Engineer: The target is a bacterial MTH1187 family thiamine-binding protein: MALLAISVAPGGTGSTSVSEYVAKAIKVATEDGRVKVELGPMFSTLEGEFEDVWEVARKMHLALVEAGAPRIATSIKIDDRRDKESTIESKMSALNSRL

The starting binder is a nanobody: QVQLVESGGGSAQPGGSLRLSCAVSGSLSLISARGWFRQAPGKQRELVARIFTEDGKTNYADSVKGRFTISRDNGWNTVYLQSNSLKPEDSAVYYCNVQDLIPERGIINVYWGQGTQVTVSS

Backbone model:
Amino acid sequence: MALLAISVAPGGTGSTSVSEYVAKAIKVATEDGRVKVELGPMFSTLEGEFEDVWEVARKMHLALVEAGAPRIATSIKIDDRRDKESTIESKMSALNSRL
Amino acid sequence: QVQLVESGGGSAQPGGSLRLSCAVSGSLSLISARGWFRQAPGKQRELVARIFTEDGKTNYADSVKGRFTISRDNGWNTVYLQSNSLKPEDSAVYYCNVQDLIPERGIINVYWGQGTQVTVSS
Repeated sequence: MALLAISVAPGGTGSTSVSEYVAKAIKVATEDGRVKVELGPMFSTLEGEFEDVWEVARKMHLALVEAGAPRIATSIKIDDRRDKESTIESKMSALNSRL
Repeated sequence: QVQLVESGGGSAQPGGSLRLSCAVSGSLSLISARGWFRQAPGKQRELVARIFTEDGKTNYADSVKGRFTISRDNGWNTVYLQSNSLKPEDSAVYYCNVQDLIPERGIINVYWGQGTQVTVSS
């Protein structure tokens, strides 16, 4: 299981246009159906098999291309833990127990 | 607890048919989609068919269009995949999949069945 945090943003558009592009990328992720999605204010987090989170992230980036964005900035962070299961819930629980 | 149980897998001859079933149970908030994925050895898991709860719209992989049909019972507790005109290329483990929305939390959950083997002899 892997966690992939992703943020997509078009370049050279207004602020209203930004949220419309982001919404299209989110719809791509939910319509794919392979991975859990947790929306966040700066990043969305995908949870699933490593190959699945990568493919969904690729599709989210390409959604902005298909929507006509002239420039796209995409940020990705991956936590791919293979020695035990890592989930959004388990990672938040571990952090919270230390705060 | 959400449980997905597949059945109906097995062996078939080329040109044959199988009907896969997936029984969905447990506490779910808002099921938005149900579907079937498959994985052949050494390949990435791929979409076969989905059906969306809101409008009943279906979506099929190009490789199965006209041969496979997704359907459901009236209560949406069971989803089916009628697989006709089977080919050796259809041999794979078939997984049932459901998507559950928790919109007030911005969470879209995905649940998988254990998989059922379909083998089409060459």

Where do they meet?

Analyst: Along target residues T30 to L39, where a helix runs through a loop into a strand, and at target E51. The binder uses CDR2, CDR3 and its framework, numbered sequentially here. All structures and outcomes are computed, not measured.

Engineer: Binder G106 in CDR3 shares a backbone hydrogen bond with target L39. Does G to N at position 106 favour binding or disfavour it?

Analyst: Neither, the prediction suggests. Asparagine keeps the bond and also rests against L39, apparently to little effect. The start remains the running best.

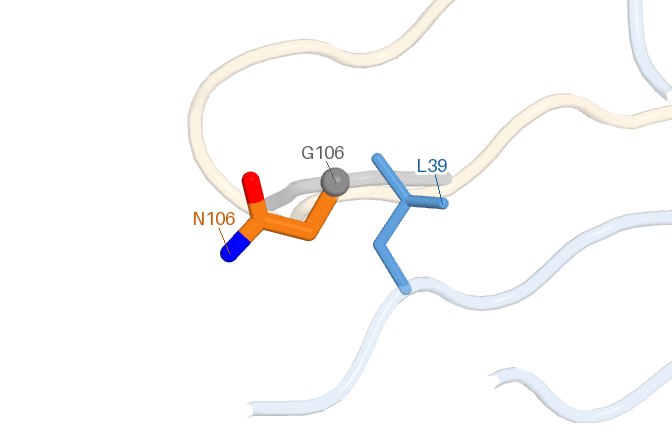
G to N at position 106 beside target L39, with old side chains gray, new ones orange and target residues blue. Only one of the repeated predictions is pictured each time, with dashes for its possible hydrogen bonds; the text goes by what most predictions agree on, which may be fewer bonds.

Engineer: Binder V110 sits against target G33, R34 and V35. Is V to P at position 110 beneficial?

Analyst: No, it is predicted to be detrimental. No reliable binding arrangement emerges; proline may distort the CDR3 backbone.

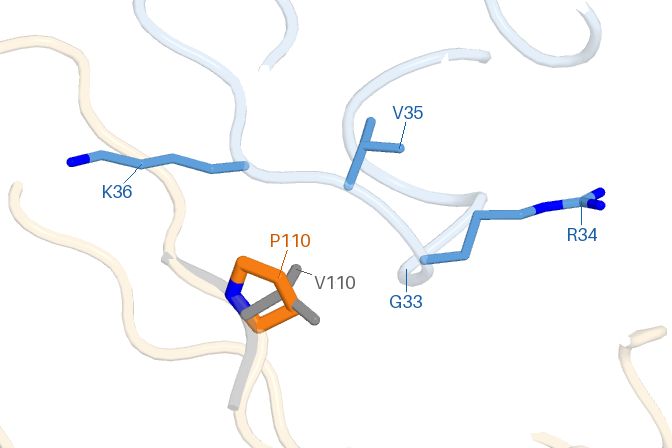
V to P at position 110, with target G33 to K36.

Engineer: Binder R50 in CDR2 hydrogen-bonds to target E31's backbone. Is R to L at position 50 an improvement?

Analyst: No, a large predicted regression, with the binder's placement uncertain. Leucine's side chain cannot donate that bond, which probably matters.

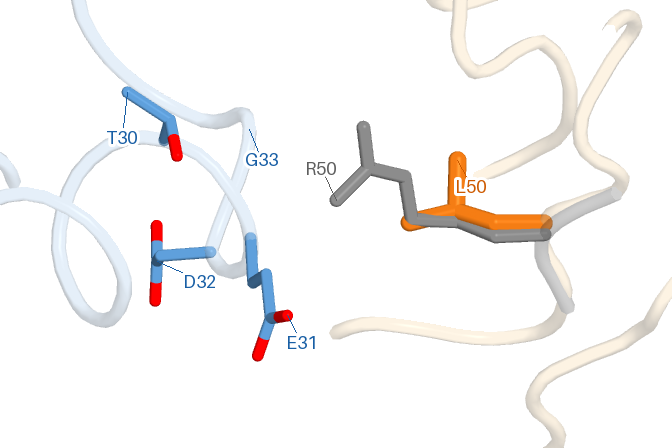
R to L at position 50, overlaid on the earlier pose near target T30 to G33.

Engineer: One variant combines R to P at position 50, Q to S at position 99 and V to F at position 110. The originals touch target E31, T30 and G33 to V35, respectively. Could this cost some grip?

Analyst: Yes, the modelled grip loosens greatly. The new contacts are unclear, and no single swap can take the blame.

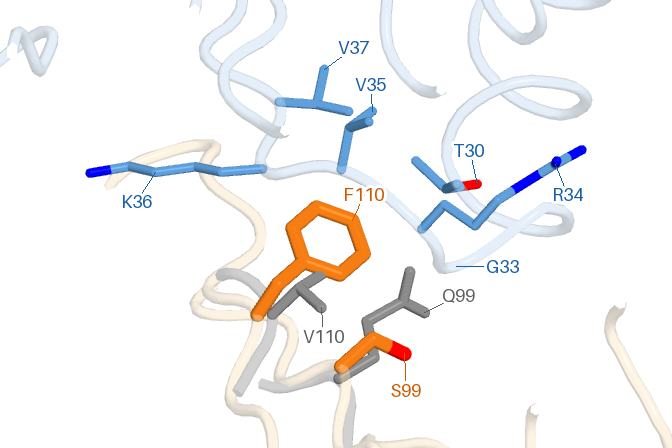
V to F at position 110 and Q to S at position 99, overlaid near target T30 and G33 to V37.

Engineer: Rate R in place of the glycine bonded to target L39: G to R at position 106.

Analyst: Most likely neutral, as computed. The bond persists, presumably because it needs only backbone atoms.

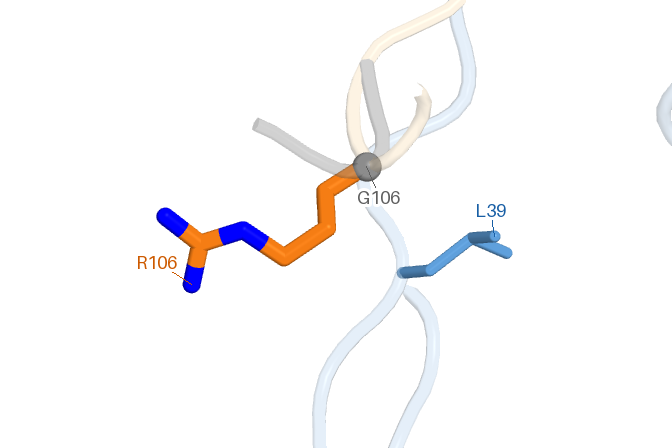
G to R at position 106, with target L39.

Engineer: Binder Q99 hydrogen-bonds to target T30's backbone. What does Q to G at position 99 do to affinity?

Analyst: It sharply lowers predicted affinity, leaving no dependable pose. Glycine removes the bonding side chain and may make CDR3 too flexible.

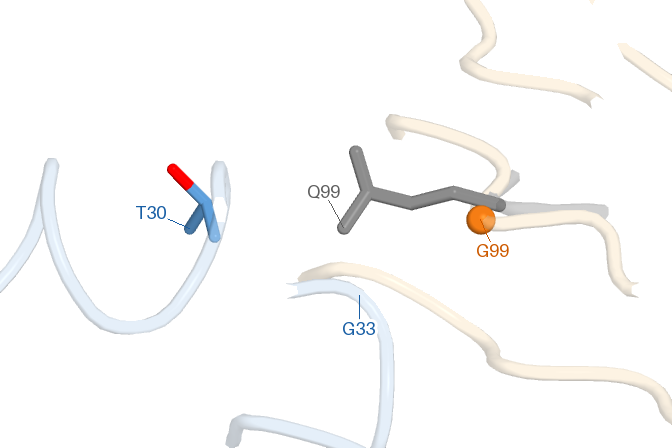
Q to G at position 99, overlaid near target T30 and G33.

Engineer: Binder I107 leans on target E38. Does I to V at position 107 favour binding or disfavour it?

Analyst: Neither, it seems from the model. Valine still meets E38, so isoleucine's extra carbon looks dispensable. The swap is not kept.

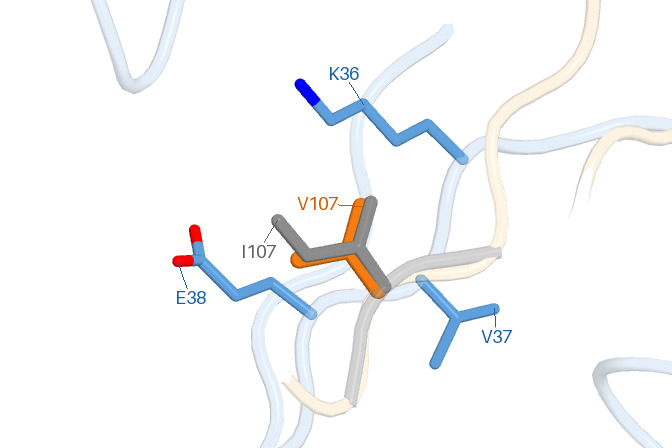
I to V at position 107, with target K36 to E38.

Engineer: Can R to E at position 50, replacing the arginine bonded to target E31, be regarded as beneficial?

Analyst: No, it is predicted to be very detrimental, with no trustworthy docking. Glutamate cannot donate the bond, and acidic target E31 and D32 may repel it.

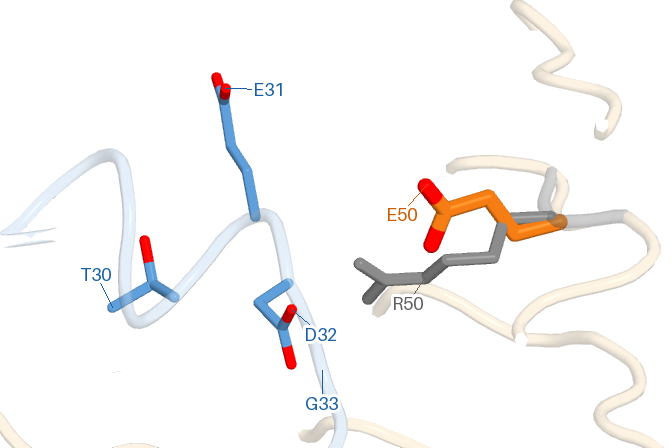
R to E at position 50, overlaid near target T30 to G33.

Engineer: Take R to N at position 50, N to S at position 109 and V to T at position 110. The originals respectively bond to target E31, graze K36 and contact G33 to V35. Is this variant an improvement?

Analyst: No, a steep computed regression, without a clear pose. Losing arginine could contribute, but these swaps are not separated.

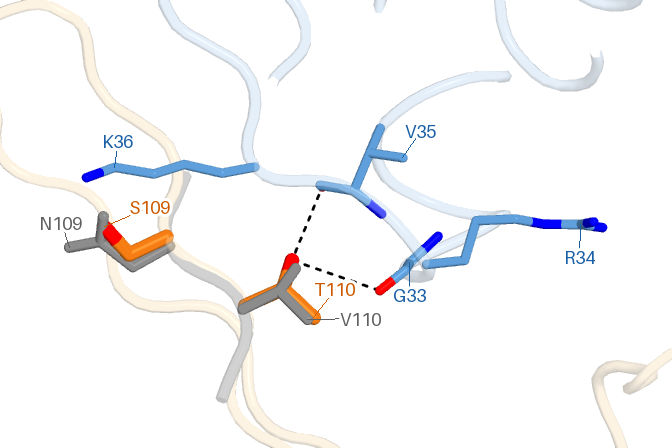
V to T at position 110 and N to S at position 109, with target G33 to K36.

Engineer: Could V to M at position 110, where valine meets target G33 to V35, cost some grip?

Analyst: Yes, the predicted grip is far looser, and the binder finds no convincing position. Methionine may be too long to fit against this loop.

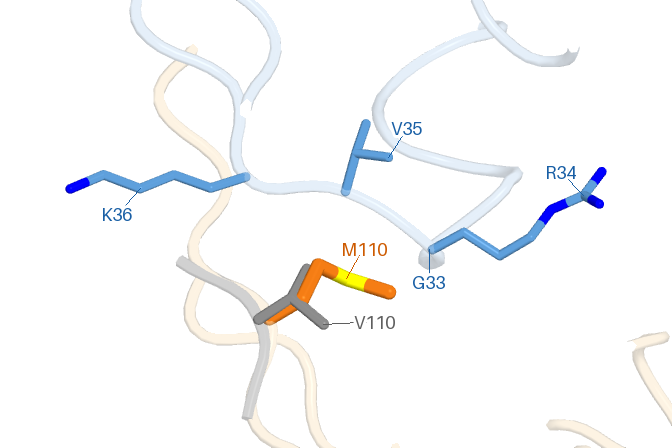
V to M at position 110, overlaid near target G33 to K36.

Engineer: Binder I108 contacts target T30 and V37 and shares a backbone hydrogen bond with V37. Rate I to T at position 108.

Analyst: Most likely beneficial, by prediction, and it becomes the running best. Threonine keeps the bond and the T30 contact but loses the packing against V37. A smaller, more polar side chain may suit this spot, though the contacts alone don't explain the gain.

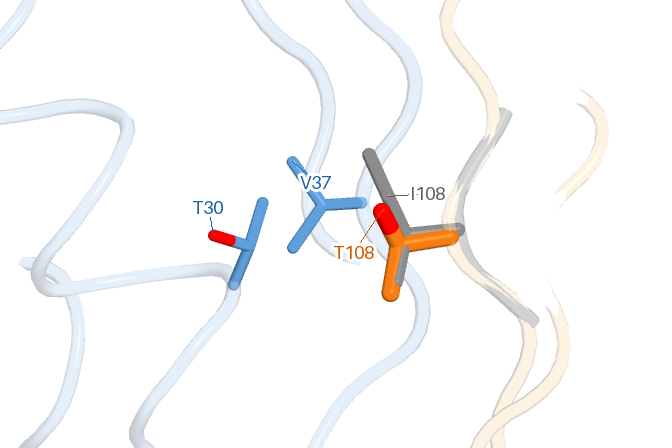
I to T at position 108, with target T30 and V37.

Engineer: Add N to V at position 97, G to T at position 106 and V to F at position 110. Binder N97 and G106 bond to the backbones of target G33 and L39, while V110 now touches target G33 and V35. What happens to affinity?

Analyst: Expected affinity falls far below the running best, and the contacts become unreliable. Losing asparagine's bond or crowding the loop could contribute; neither is isolated.

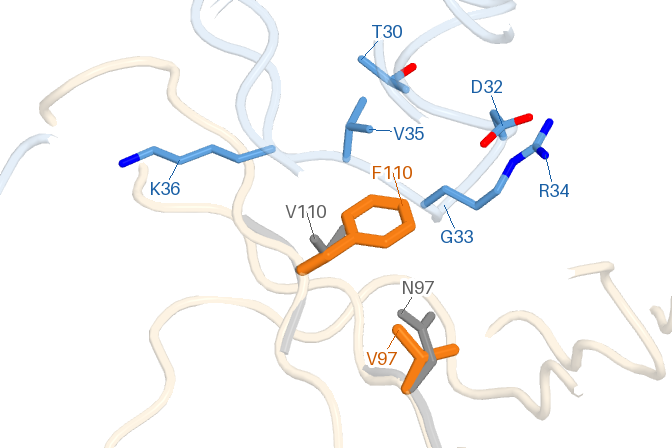
V to F at position 110 and N to V at position 97, overlaid near target T30 and D32 to K36.

Engineer: Does R to S at position 50, where arginine bonds to target E31, favour binding or disfavour it?

Analyst: It strongly disfavours predicted binding, leaving the pose unsettled. Serine can donate a hydrogen bond but is probably too short to reach.

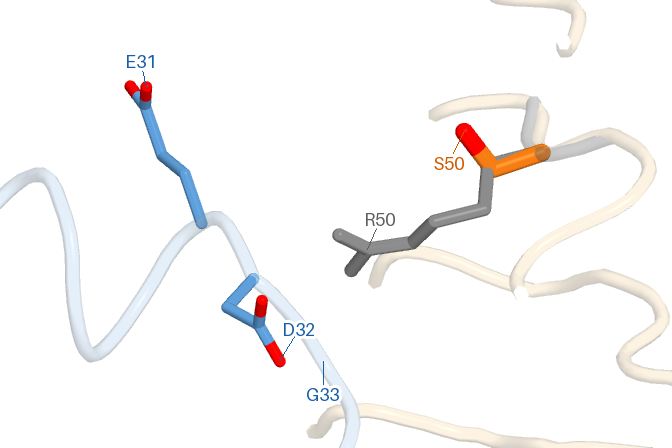
R to S at position 50, overlaid near target E31 to G33.

Engineer: Binder F52 in CDR2 has no consistent target contact. Is F to W at position 52 beneficial?

Analyst: Yes, the prediction finds it beneficial, and it joins T108 in the running best. Tryptophan makes no consistent contact either, so the gain is unexplained.

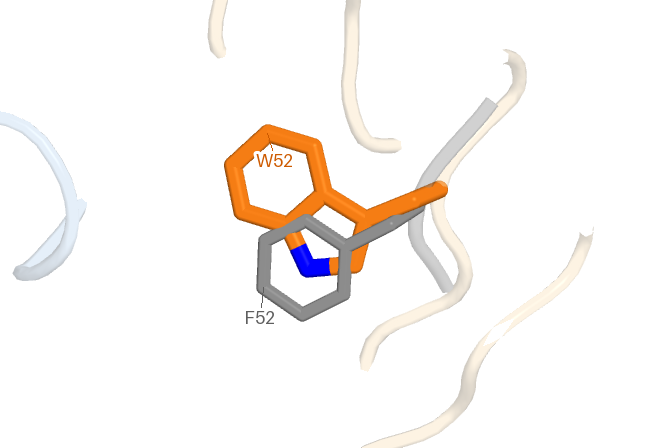
F to W at position 52, with no target residue close enough to draw.

Engineer: In CDR1, consider L to R at position 30, I to L at position 31 and S to K at position 32. None of the originals touches the target steadily. Is this variant an improvement?

Analyst: Yes, a predicted improvement, and all three carry forward. Binder K32 hydrogen-bonds to target T30's backbone, while binder Q99 loses its bond there. Binder W52 and T108 gain packing against target E31 and T30, respectively. Lysine's reach and positive charge plausibly suit this acidic helix end, but the credit belongs to the group.

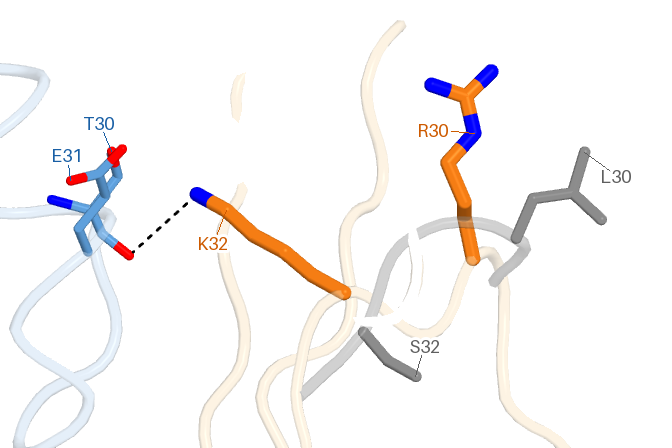
S to K at position 32 and L to R at position 30, with target T30 and E31.

Engineer: Binder V110 lies against target G33 to V35 here. Could V to Q at position 110 cost some grip?

Analyst: Yes, the computed grip weakens severely, with no credible pose. Glutamine is probably too long and polar for valine's place.

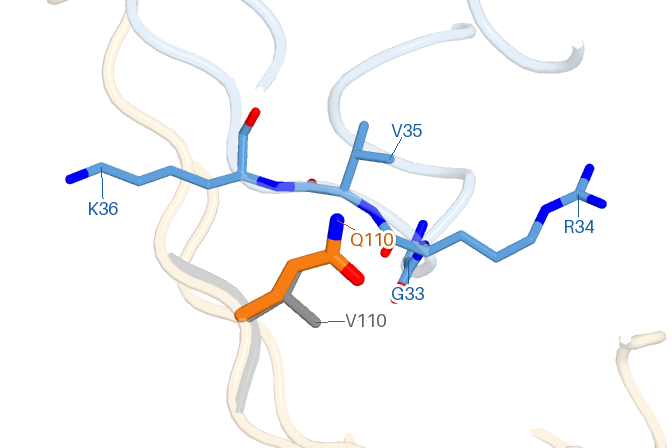
V to Q at position 110, overlaid near target G33 to K36.

Engineer: Binder R50 now bonds to the backbones of both target E31 and D32. Rate R to L at position 50 in this setting.

Analyst: Most likely very harmful, according to the model. The placement is again uncertain, suggesting that the accumulated swaps cannot make up for arginine's bonds.

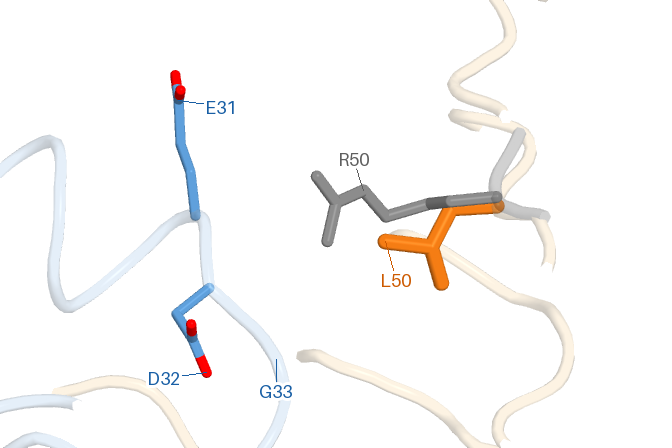
R to L at position 50, overlaid near target E31 to G33.

Engineer: Which design is best overall?

Analyst: The one carrying R30, L31, K32, W52 and T108: QVQLVESGGGSAQPGGSLRLSCAVSGSLSRLKARGWFRQAPGKQRELVARIWTEDGKTNYADSVKGRFTISRDNGWNTVYLQSNSLKPEDSAVYYCNVQDLIPERGITNVYWGQGTQVTVSS

Its predicted binding is far better than the start's, with moderate confidence in the interface.

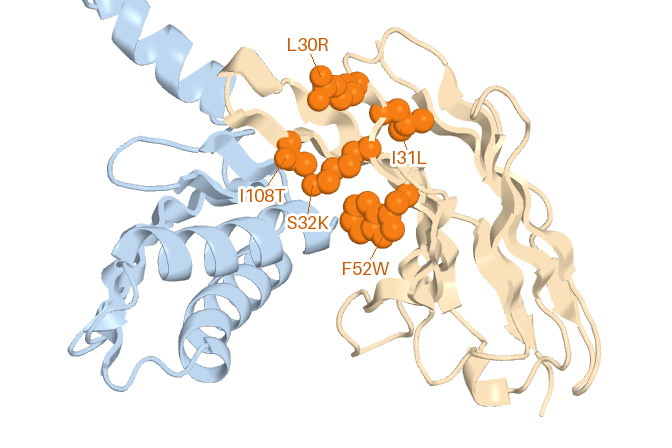
The final complex, with the target pale blue, the binder pale orange and changed side chains as orange spheres.

Engineer: What does this target want from a binder?

Analyst: The predictions favour hydrogen bonds to its backbone from T30 to G33, supplied by binder K32, R50 and N97. The evidence is firmest for a long, positive arginine at 50, since K32 and N97 are examined only within combined swaps. They also favour compact, hydrophobic valine at 110 against the target loop, which binder F37, Q99 and W112 touch as well, plus tryptophan at 52 and threonine at 108.

Along the target strand, binder positions 106 and 108 bond through their backbones; 106 tolerates asparagine or arginine, and 107 tolerates valine. The predictions argue against replacing binder R50, stripping 99 to glycine, or putting proline or longer side chains at 110.